Nanobody mutations against a DUF302 domain-containing protein

The target was a DUF302 domain-containing protein from Bacillota.

Target sequence: MEMNYELKTDKSFDEAIKSIKEHLEKCKFGVLWELNFKNKLAEKGFEFGRDIQILEVCNPGNAFEVLGKNIEVAYFLPCKIVVYEKDDGMYIGMVRPQKLIELLGDDNLQRIATSIESDLKKAIQDASK

Starting nanobody, numbered sequentially rather than by an antibody scheme: EVQLVESGGGLVQPGGSLRLSCAASGFTFSDYLMSWVRQAPGKGLEWIGEIGFFESTYYNPSLKSLVTISRDNSKNTLYLQMNSLRAEDTATYYCTAAKTMTVFNIFAADYWGQGTTVTVSS

This is the structural model for those sequences.
């Protein structure tokens, strides 16, 4: 299966960012940190011609649970959502939590990773419409 | 000019209840996560909780059963309902507004009110 999950949206870059933030909140994920890579690179003299926003997002209850089960999950947290421009339009996506957890090989995390992925997929689906 | 003005503080008996309000102006209230933070005399700041754009709430686990945060976007007002108050809840209570969550860093808040004092005493 694919490592990433992403959907194309007809929304503009700014509308997509607002929409994904709103839908993440419905499953109790809020934004801890965000970065506009195009603007940040431009500040350093690098012209990147496409819009790209990184959102680091967190459901604190989920974070507490997974770190309590295996502290090495810290290498993958917080969850990352990306809103970015491709040749054919705007996309909202993520690396699938289930794929990241497979790298740890810890079966105790599989159920919570599936639940997190389901919530984030729904948020991406709803925000993309 | 952004303003956050807390009100509703005062003296209350142990076991009592109190509702604090925070009136906001000078920004688009519905675009901000709103939070409550308190500071007991001689202590550091303690995050109480926050409420998101769609009214999802996040609470300090040690206070979850004692407080309820709500917002009324039509009145640009944030509320904190506190129940079963104890002497240790004596503090100055602040409201804050932020673009991102404050659960792990209260200094992510962009705007702070001046605070309202709650005293829990017999």
């Amino acid at each position: 299966m694919e490592m990433n999950y992403e959907l194309k949206t007809d929304k503009s870059f700014d509308e997509a960012i607002k929409s994904i933030k709103e839908h993440l909140e419905k499953c109790k994920f809020g934004v801890l940190w965000e970065l506009n890579f195009k603007n940040k690179l431009a500040e350093k003299g690098f012209e990147f011609g496409r819009d790209i926003q990184i959102l680091e997002v967190c459901n604190p209850g989920n974070a507490f649970e997974v770190l309590g089960k295996n502290i090495e999950v810290a290498y993958f947290l917080p969850c990352k959502i990306v809103v970015y421009e491709k040749d054919d339009g705007m996309y909202i996506g993520m690396v699938r939590p289930q794929k990241l957890i497979e790298l740890l090989g810890d079966d105790n995390l599989q159920r919570i990773a599936t639940s997190i992925e389901s919530d984030l997929k729904k948020a991406i689906q709803d925000a993309s419409k | 000019e952004v303003q956050l003005v807390e009100s509703g503080g005062g003296l209350v008996q142990p076991g009592g209840s109190l509702r604090l309000s925070c009136a906001a102006s000078g920004f688009t209230f519905s675009d901000y996560l709103m939070s409550w933070v308190r500071q007991a005399p001689g202590k550091g700041l303690e995050w109480i909780g926050e409420i998101g754009f769609f009214e999802s709430t996040y609470y300090n686990p040690s206070l979850k059963s004692l407080v309820t945060i709500s917002r009324d976007n039509s009145k640009n007002t944030l509320y904190l309902q506190m129940n079963s108050l104890r002497a240790e809840d004596t503090a100055t209570y602040y409201c804050t507004a932020a673009k991102t969550m404050t659960v792990f860093n209260i200094f992510a808040a962009d705007y702070w009110g001046q605070g309202t004092t709650v005293t829990v005493s017999s």

Every structure and effect on binding here came from a prediction model, so read them as plausible estimates, not measurements.

The first round made the mutation F53E in the nanobody's CDR2, where Phe53 lay against Glu25 on a target helix and hydrogen-bonded to it through its own backbone. The mutation was computed to be favorable and became the template, the best design so far and the basis for further mutations. Glu53 kept the backbone bond but put a negative charge beside Glu25, which would normally be a liability. Nearby, binder Ser56 gained a backbone hydrogen bond to Glu25, and binder Phe54 traded contact with target Lys26 for Lys21. The benefit may therefore have come from the loop settling differently.

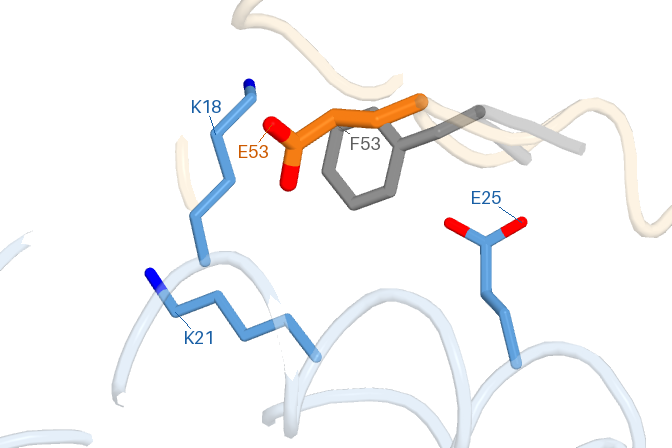
F53E near target Lys18, Lys21 and Glu25, with the old side chain in gray, the new one in orange and target residues in blue. Dashes in these pictures mark polar contacts in a single prediction; the description keeps to bonds found in a majority of the models.

Round two tried Y58W, further along CDR2. Tyr58 rested against target Lys28, in a loop, and Pro60, in a helix. Predicted binding was much stronger, and the mutation was carried forward. Trp58 retained those partners, reached target Glu25 and Gly30 as well, and hydrogen-bonded to the Lys28 backbone. The larger indole probably covered this patch more fully, while its ring NH offered a donor for a backbone carbonyl.

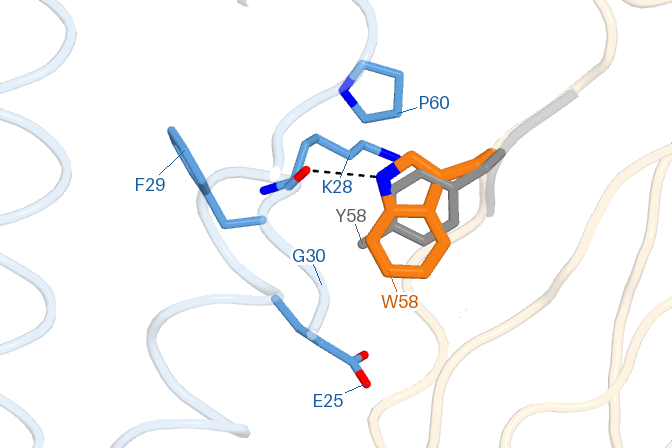
Y58W with target Glu25, Lys28, Phe29, Gly30 and Pro60.

Next came G52R, at a CDR2 glycine that only grazed target Glu25. This variant came out far behind the template in the prediction and was dropped. The model could not place it on the target with confidence, so there were no reliable new contacts to interpret. Arginine might seem a natural partner for a glutamate, but there may have been no room for it, or the loop may have needed glycine's backbone freedom.

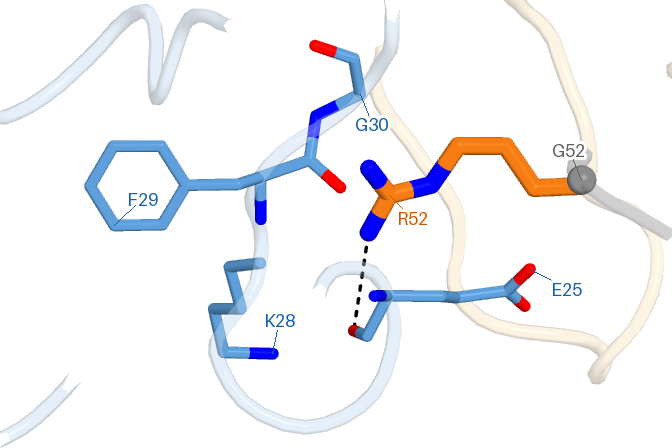
G52R near target Glu25, Lys28, Phe29 and Gly30.

Round four moved to CDR3 with M101T. Met101 nestled against target Gly30, Leu32 and Pro60, and its backbone hydrogen-bonded to that of Val31 in a target strand. The change was expected to hurt badly, so the template stayed as it was. Thr101 preserved the backbone bond and the contacts with Gly30 and Leu32, but lost Pro60. A short, branched side chain apparently could not span from the strand to the proline as flexible methionine did.

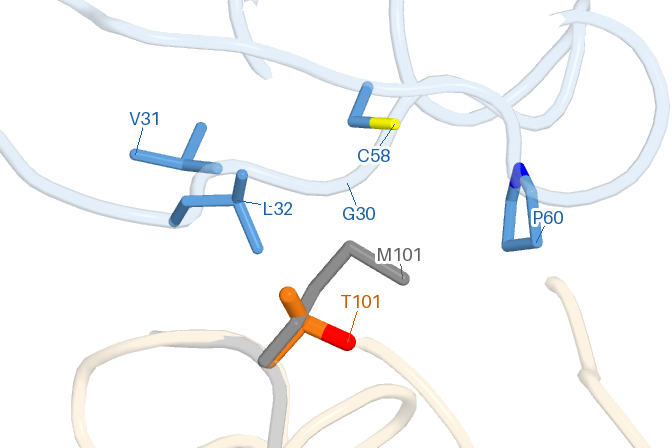
M101T beside target Gly30, Val31, Leu32, Cys58 and Pro60.

In round five, E55L replaced a CDR2 residue that engaged target Glu25 only through a hydrogen bond from its own backbone. Predicted binding was essentially unchanged, and the template kept Glu55. Leu55 made the same bond. Since an acidic and a hydrophobic residue fared alike, the side chain probably contributed little here.

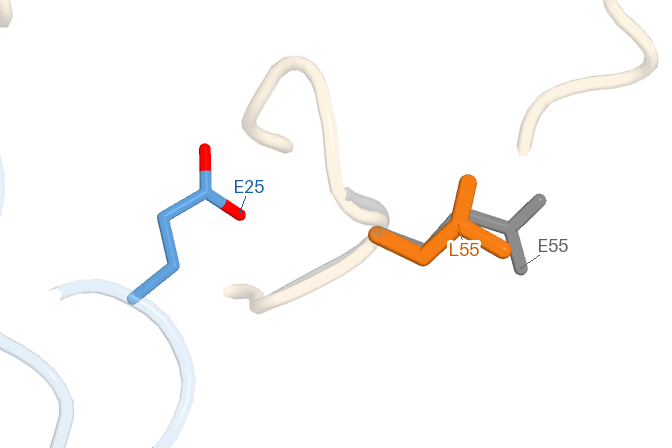
E55L and target Glu25.

Round six tested W58V. The template's Trp58 covered target Glu25, Lys28, Gly30 and Pro60 and bonded to the Lys28 backbone. By the model, the valine variant was far less likely to bind, and it was set aside. No dependable binding geometry emerged for it. Valine is hydrophobic but small and has no side-chain donor, so it presumably could replace neither the ring's surface nor its hydrogen bond.

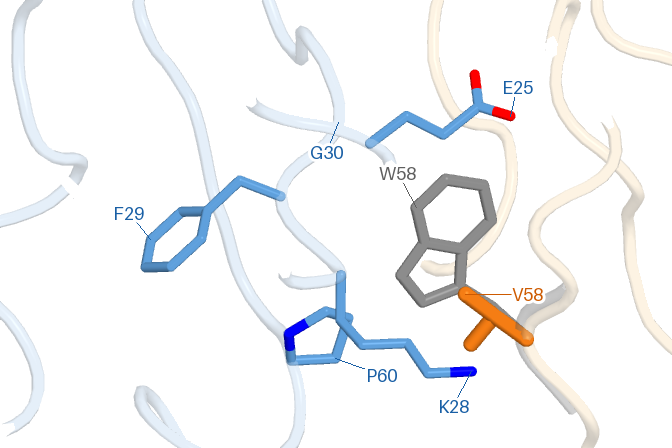
W58V among target Glu25, Lys28, Phe29, Gly30 and Pro60.

F104M followed in CDR3, where the template's Phe104 sat against target Leu32, Cys58 and Pro60. This mutation was computed to be strongly unfavorable, and phenylalanine was retained. Met104 only brushed Leu32 and Cys58 and no longer met Pro60. That nonpolar patch seemed to suit a broad, rigid ring better than a thin, flexible chain.

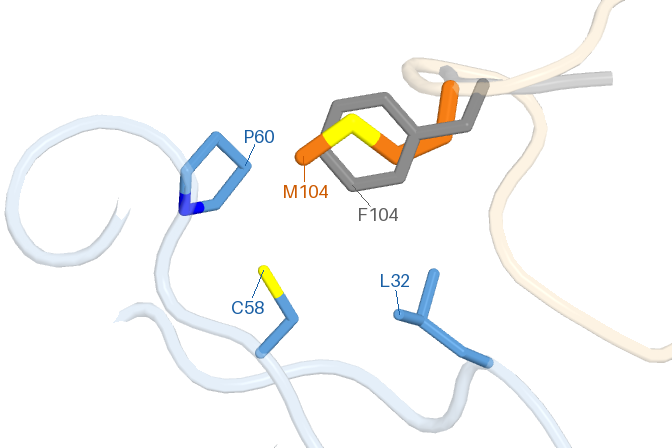
F104M with target Leu32, Cys58 and Pro60.

Round eight made S56Y in CDR2. Ser56 lay against target Glu25, hydrogen-bonding to it from its own backbone and also to the glutamate's backbone. Predicted binding was weaker, so serine stayed. Tyr56 touched target Glu25 and Lys26 but made neither hydrogen bond. The bulky ring may have pushed the loop out of its close fit against the helix, costing more than the added surface returned.

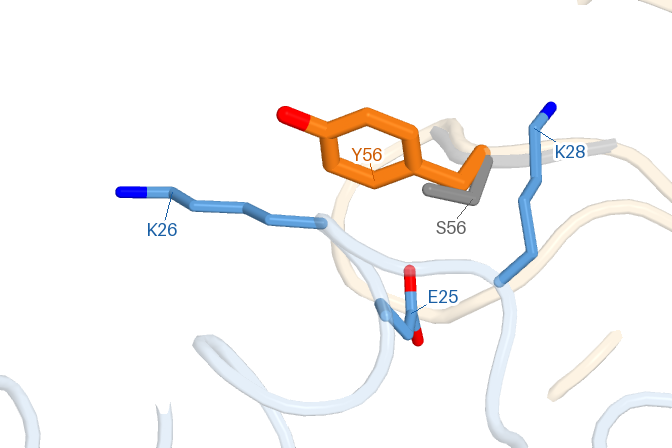
S56Y near target Glu25, Lys26 and Lys28.

The ninth round was F54R, also in CDR2. Phe54 stretched along the target helix over Lys18, Lys21, Glu22 and Glu25, with its backbone bonded to Glu25. The variant fell well behind in the prediction and was not kept. Arg54 formed a salt bridge with Glu22 and held on to Glu25, but lost both lysines, while binder Trp58 slipped off Glu25. Charged side chains have nonpolar stems that a ring can lie on, and the salt bridge apparently did not repay the lost packing. Repulsion from the lysines may have added to the cost.

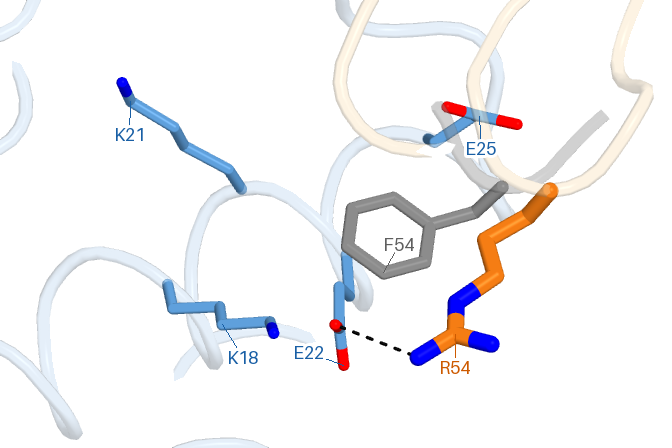
F54R alongside target Lys18, Lys21, Glu22 and Glu25.

Round ten tried F104I, again replacing the CDR3 ring that contacted target Leu32, Cys58 and Pro60. It was expected to hurt a great deal, leaving the template unchanged. Ile104 reached only Leu32. Together with the methionine result, this suggested that hydrophobicity alone was insufficient and that the position needed the size and shape to cover the whole patch.

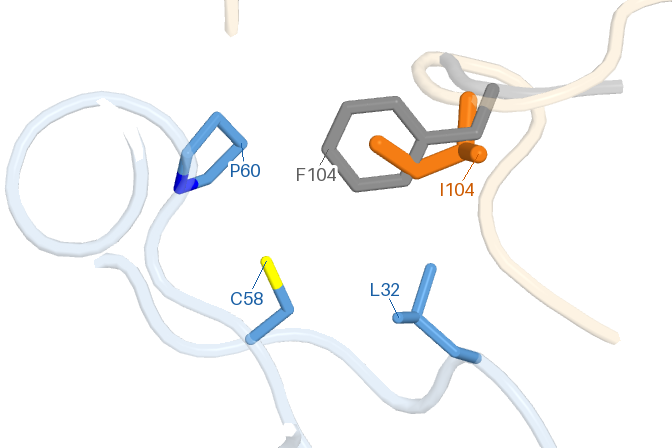
F104I beside target Leu32, Cys58 and Pro60.

In round eleven, S56G removed the CDR2 serine side chain that touched target Glu25 and bonded to its backbone. The variant came out about level in the prediction, and the template kept Ser56. Gly56 retained only the hydrogen bond from its own backbone to Glu25. The serine hydroxyl thus looked dispensable, and tyrosine's earlier penalty more likely reflected its bulk or the loss of that backbone bond.

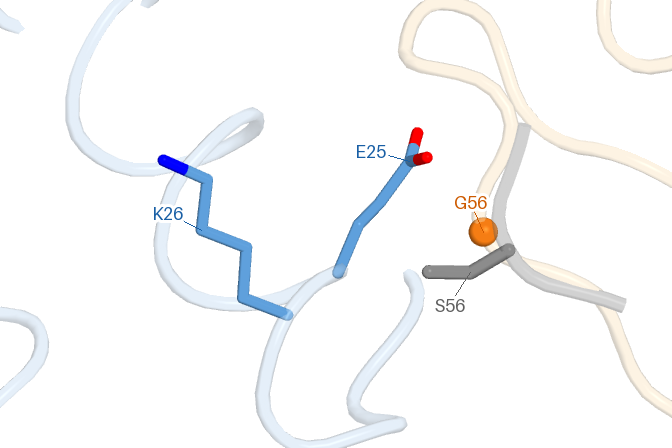
S56G with target Glu25 and Lys26.

Round twelve turned to CDR1 with L33Y. Leu33 had no consistent contact with the target. By the model, the tyrosine variant was more likely to bind, and it became the new template. Tyr33 lay against target Gly30 and hydrogen-bonded to the backbone of Val31. Its extra length probably closed a gap to the strand, where glycine's lack of a side chain let the ring approach and the hydroxyl could meet the backbone.

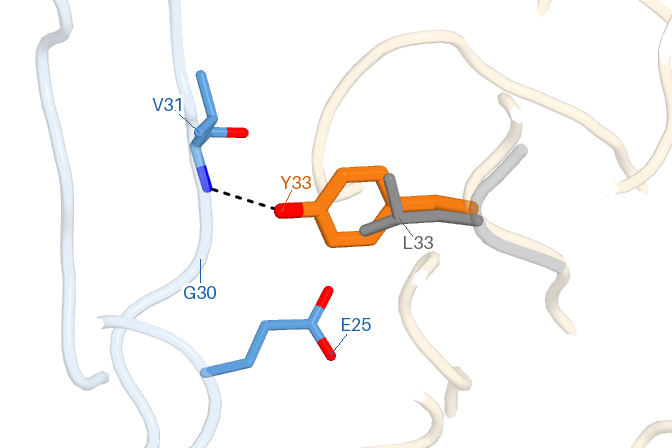
L33Y near target Glu25, Gly30 and Val31.

Round thirteen repeated M101T, now with Tyr33 in the binder. Met101 still contacted target Gly30, Leu32 and Pro60 and paired with the Val31 backbone. Predicted binding was much weaker than the template's, and methionine remained. As before, threonine kept the strand contacts and missed Pro60, and this time binder Glu55 also lost its backbone bond to target Glu25. The added grip from Tyr33 did not seem to substitute for methionine's reach.

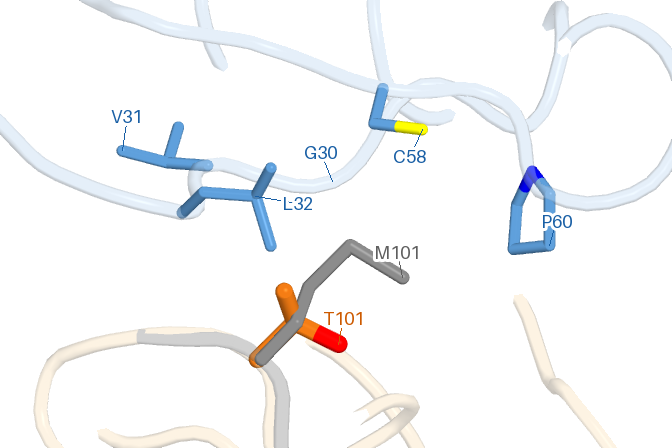
M101T with target Gly30, Val31, Leu32, Cys58 and Pro60.

W58N came next, exchanging the CDR2 indole that spanned target Glu25, Lys28, Gly30 and Pro60 for a small amide. The mutation was computed to be very unfavorable and was discarded. Asn58 made only glancing contact with Pro60. Binder Tyr33 lost its packing against Gly30 and binder Ser56 its bond to the Glu25 backbone, although binder Met101 gained packing against target Val31. With both valine and asparagine faring poorly, the large ring was probably what mattered, and it may also have helped to position its neighbors.

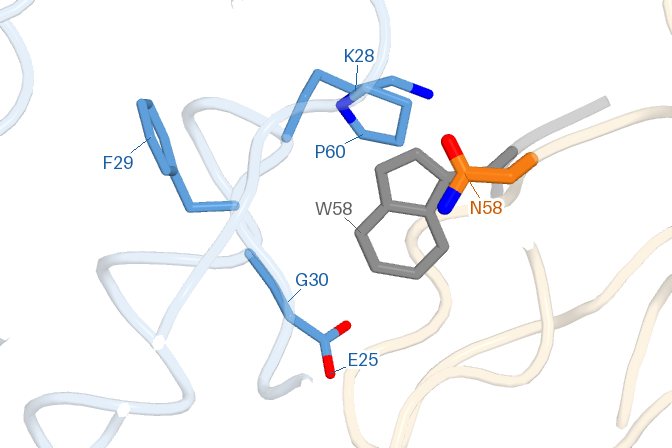
W58N near target Glu25, Lys28, Phe29, Gly30 and Pro60.

Round fifteen made M101G, removing the CDR3 side chain that lay across target Gly30, Leu32 and Pro60. It came out far behind in the prediction and was not adopted. Gly101 kept only the backbone pairing with target Val31, while binder Thr100 picked up a hydrogen bond to the Leu32 backbone. Because the Val31 bond survived with both glycine and threonine, side-chain packing was the likelier source of methionine's advantage.

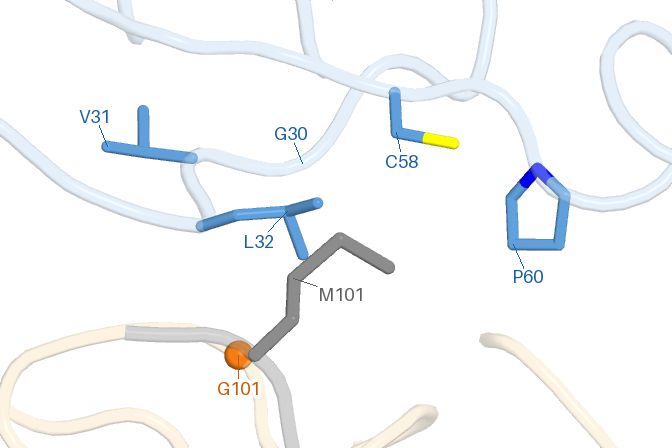
M101G among target Gly30, Val31, Leu32, Cys58 and Pro60.

The best design overall was the template from round twelve, carrying L33Y, F53E and Y58W. Its predicted binding was much stronger than the starting nanobody's, and its interface was modelled with confidence.

Final sequence: EVQLVESGGGLVQPGGSLRLSCAASGFTFSDYYMSWVRQAPGKGLEWIGEIGEFESTWYNPSLKSLVTISRDNSKNTLYLQMNSLRAEDTATYYCTAAKTMTVFNIFAADYWGQGTTVTVSS

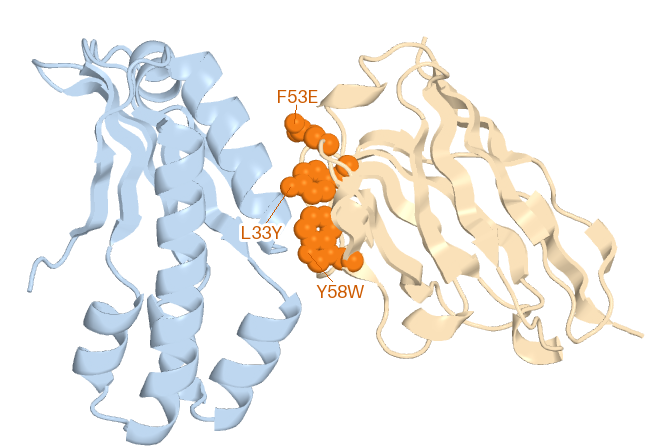
The whole final complex, with the target in pale blue, the binder in pale orange and the side chains changed by L33Y, F53E and Y58W as orange spheres.

For this target, the predictions favored large side chains converging on its Pro60 and the strand from Gly30 to Leu32. On the binder, that meant tryptophan at 58 for broad coverage and a bond to the target backbone, a long nonpolar methionine at 101, and a phenylalanine ring at 104. Every replacement tried for those residues was computed to be strongly unfavorable, even the hydrophobic ones. Tyrosine at binder position 33 was expected to help, probably by reaching the same strand. Binder Thr57, Thr100 and Val103 also made contact but were never varied.

Along the target helix, the predictions favored phenylalanine at binder position 54 and a CDR2 backbone close enough to hydrogen-bond to target Glu25. Within that loop, glutamate was preferred to phenylalanine at 53, position 55 accepted glutamate or leucine, and 56 did best with a small residue. They argued against adding bulk at 52 or 56, and against giving up the ring at 54 for a salt bridge.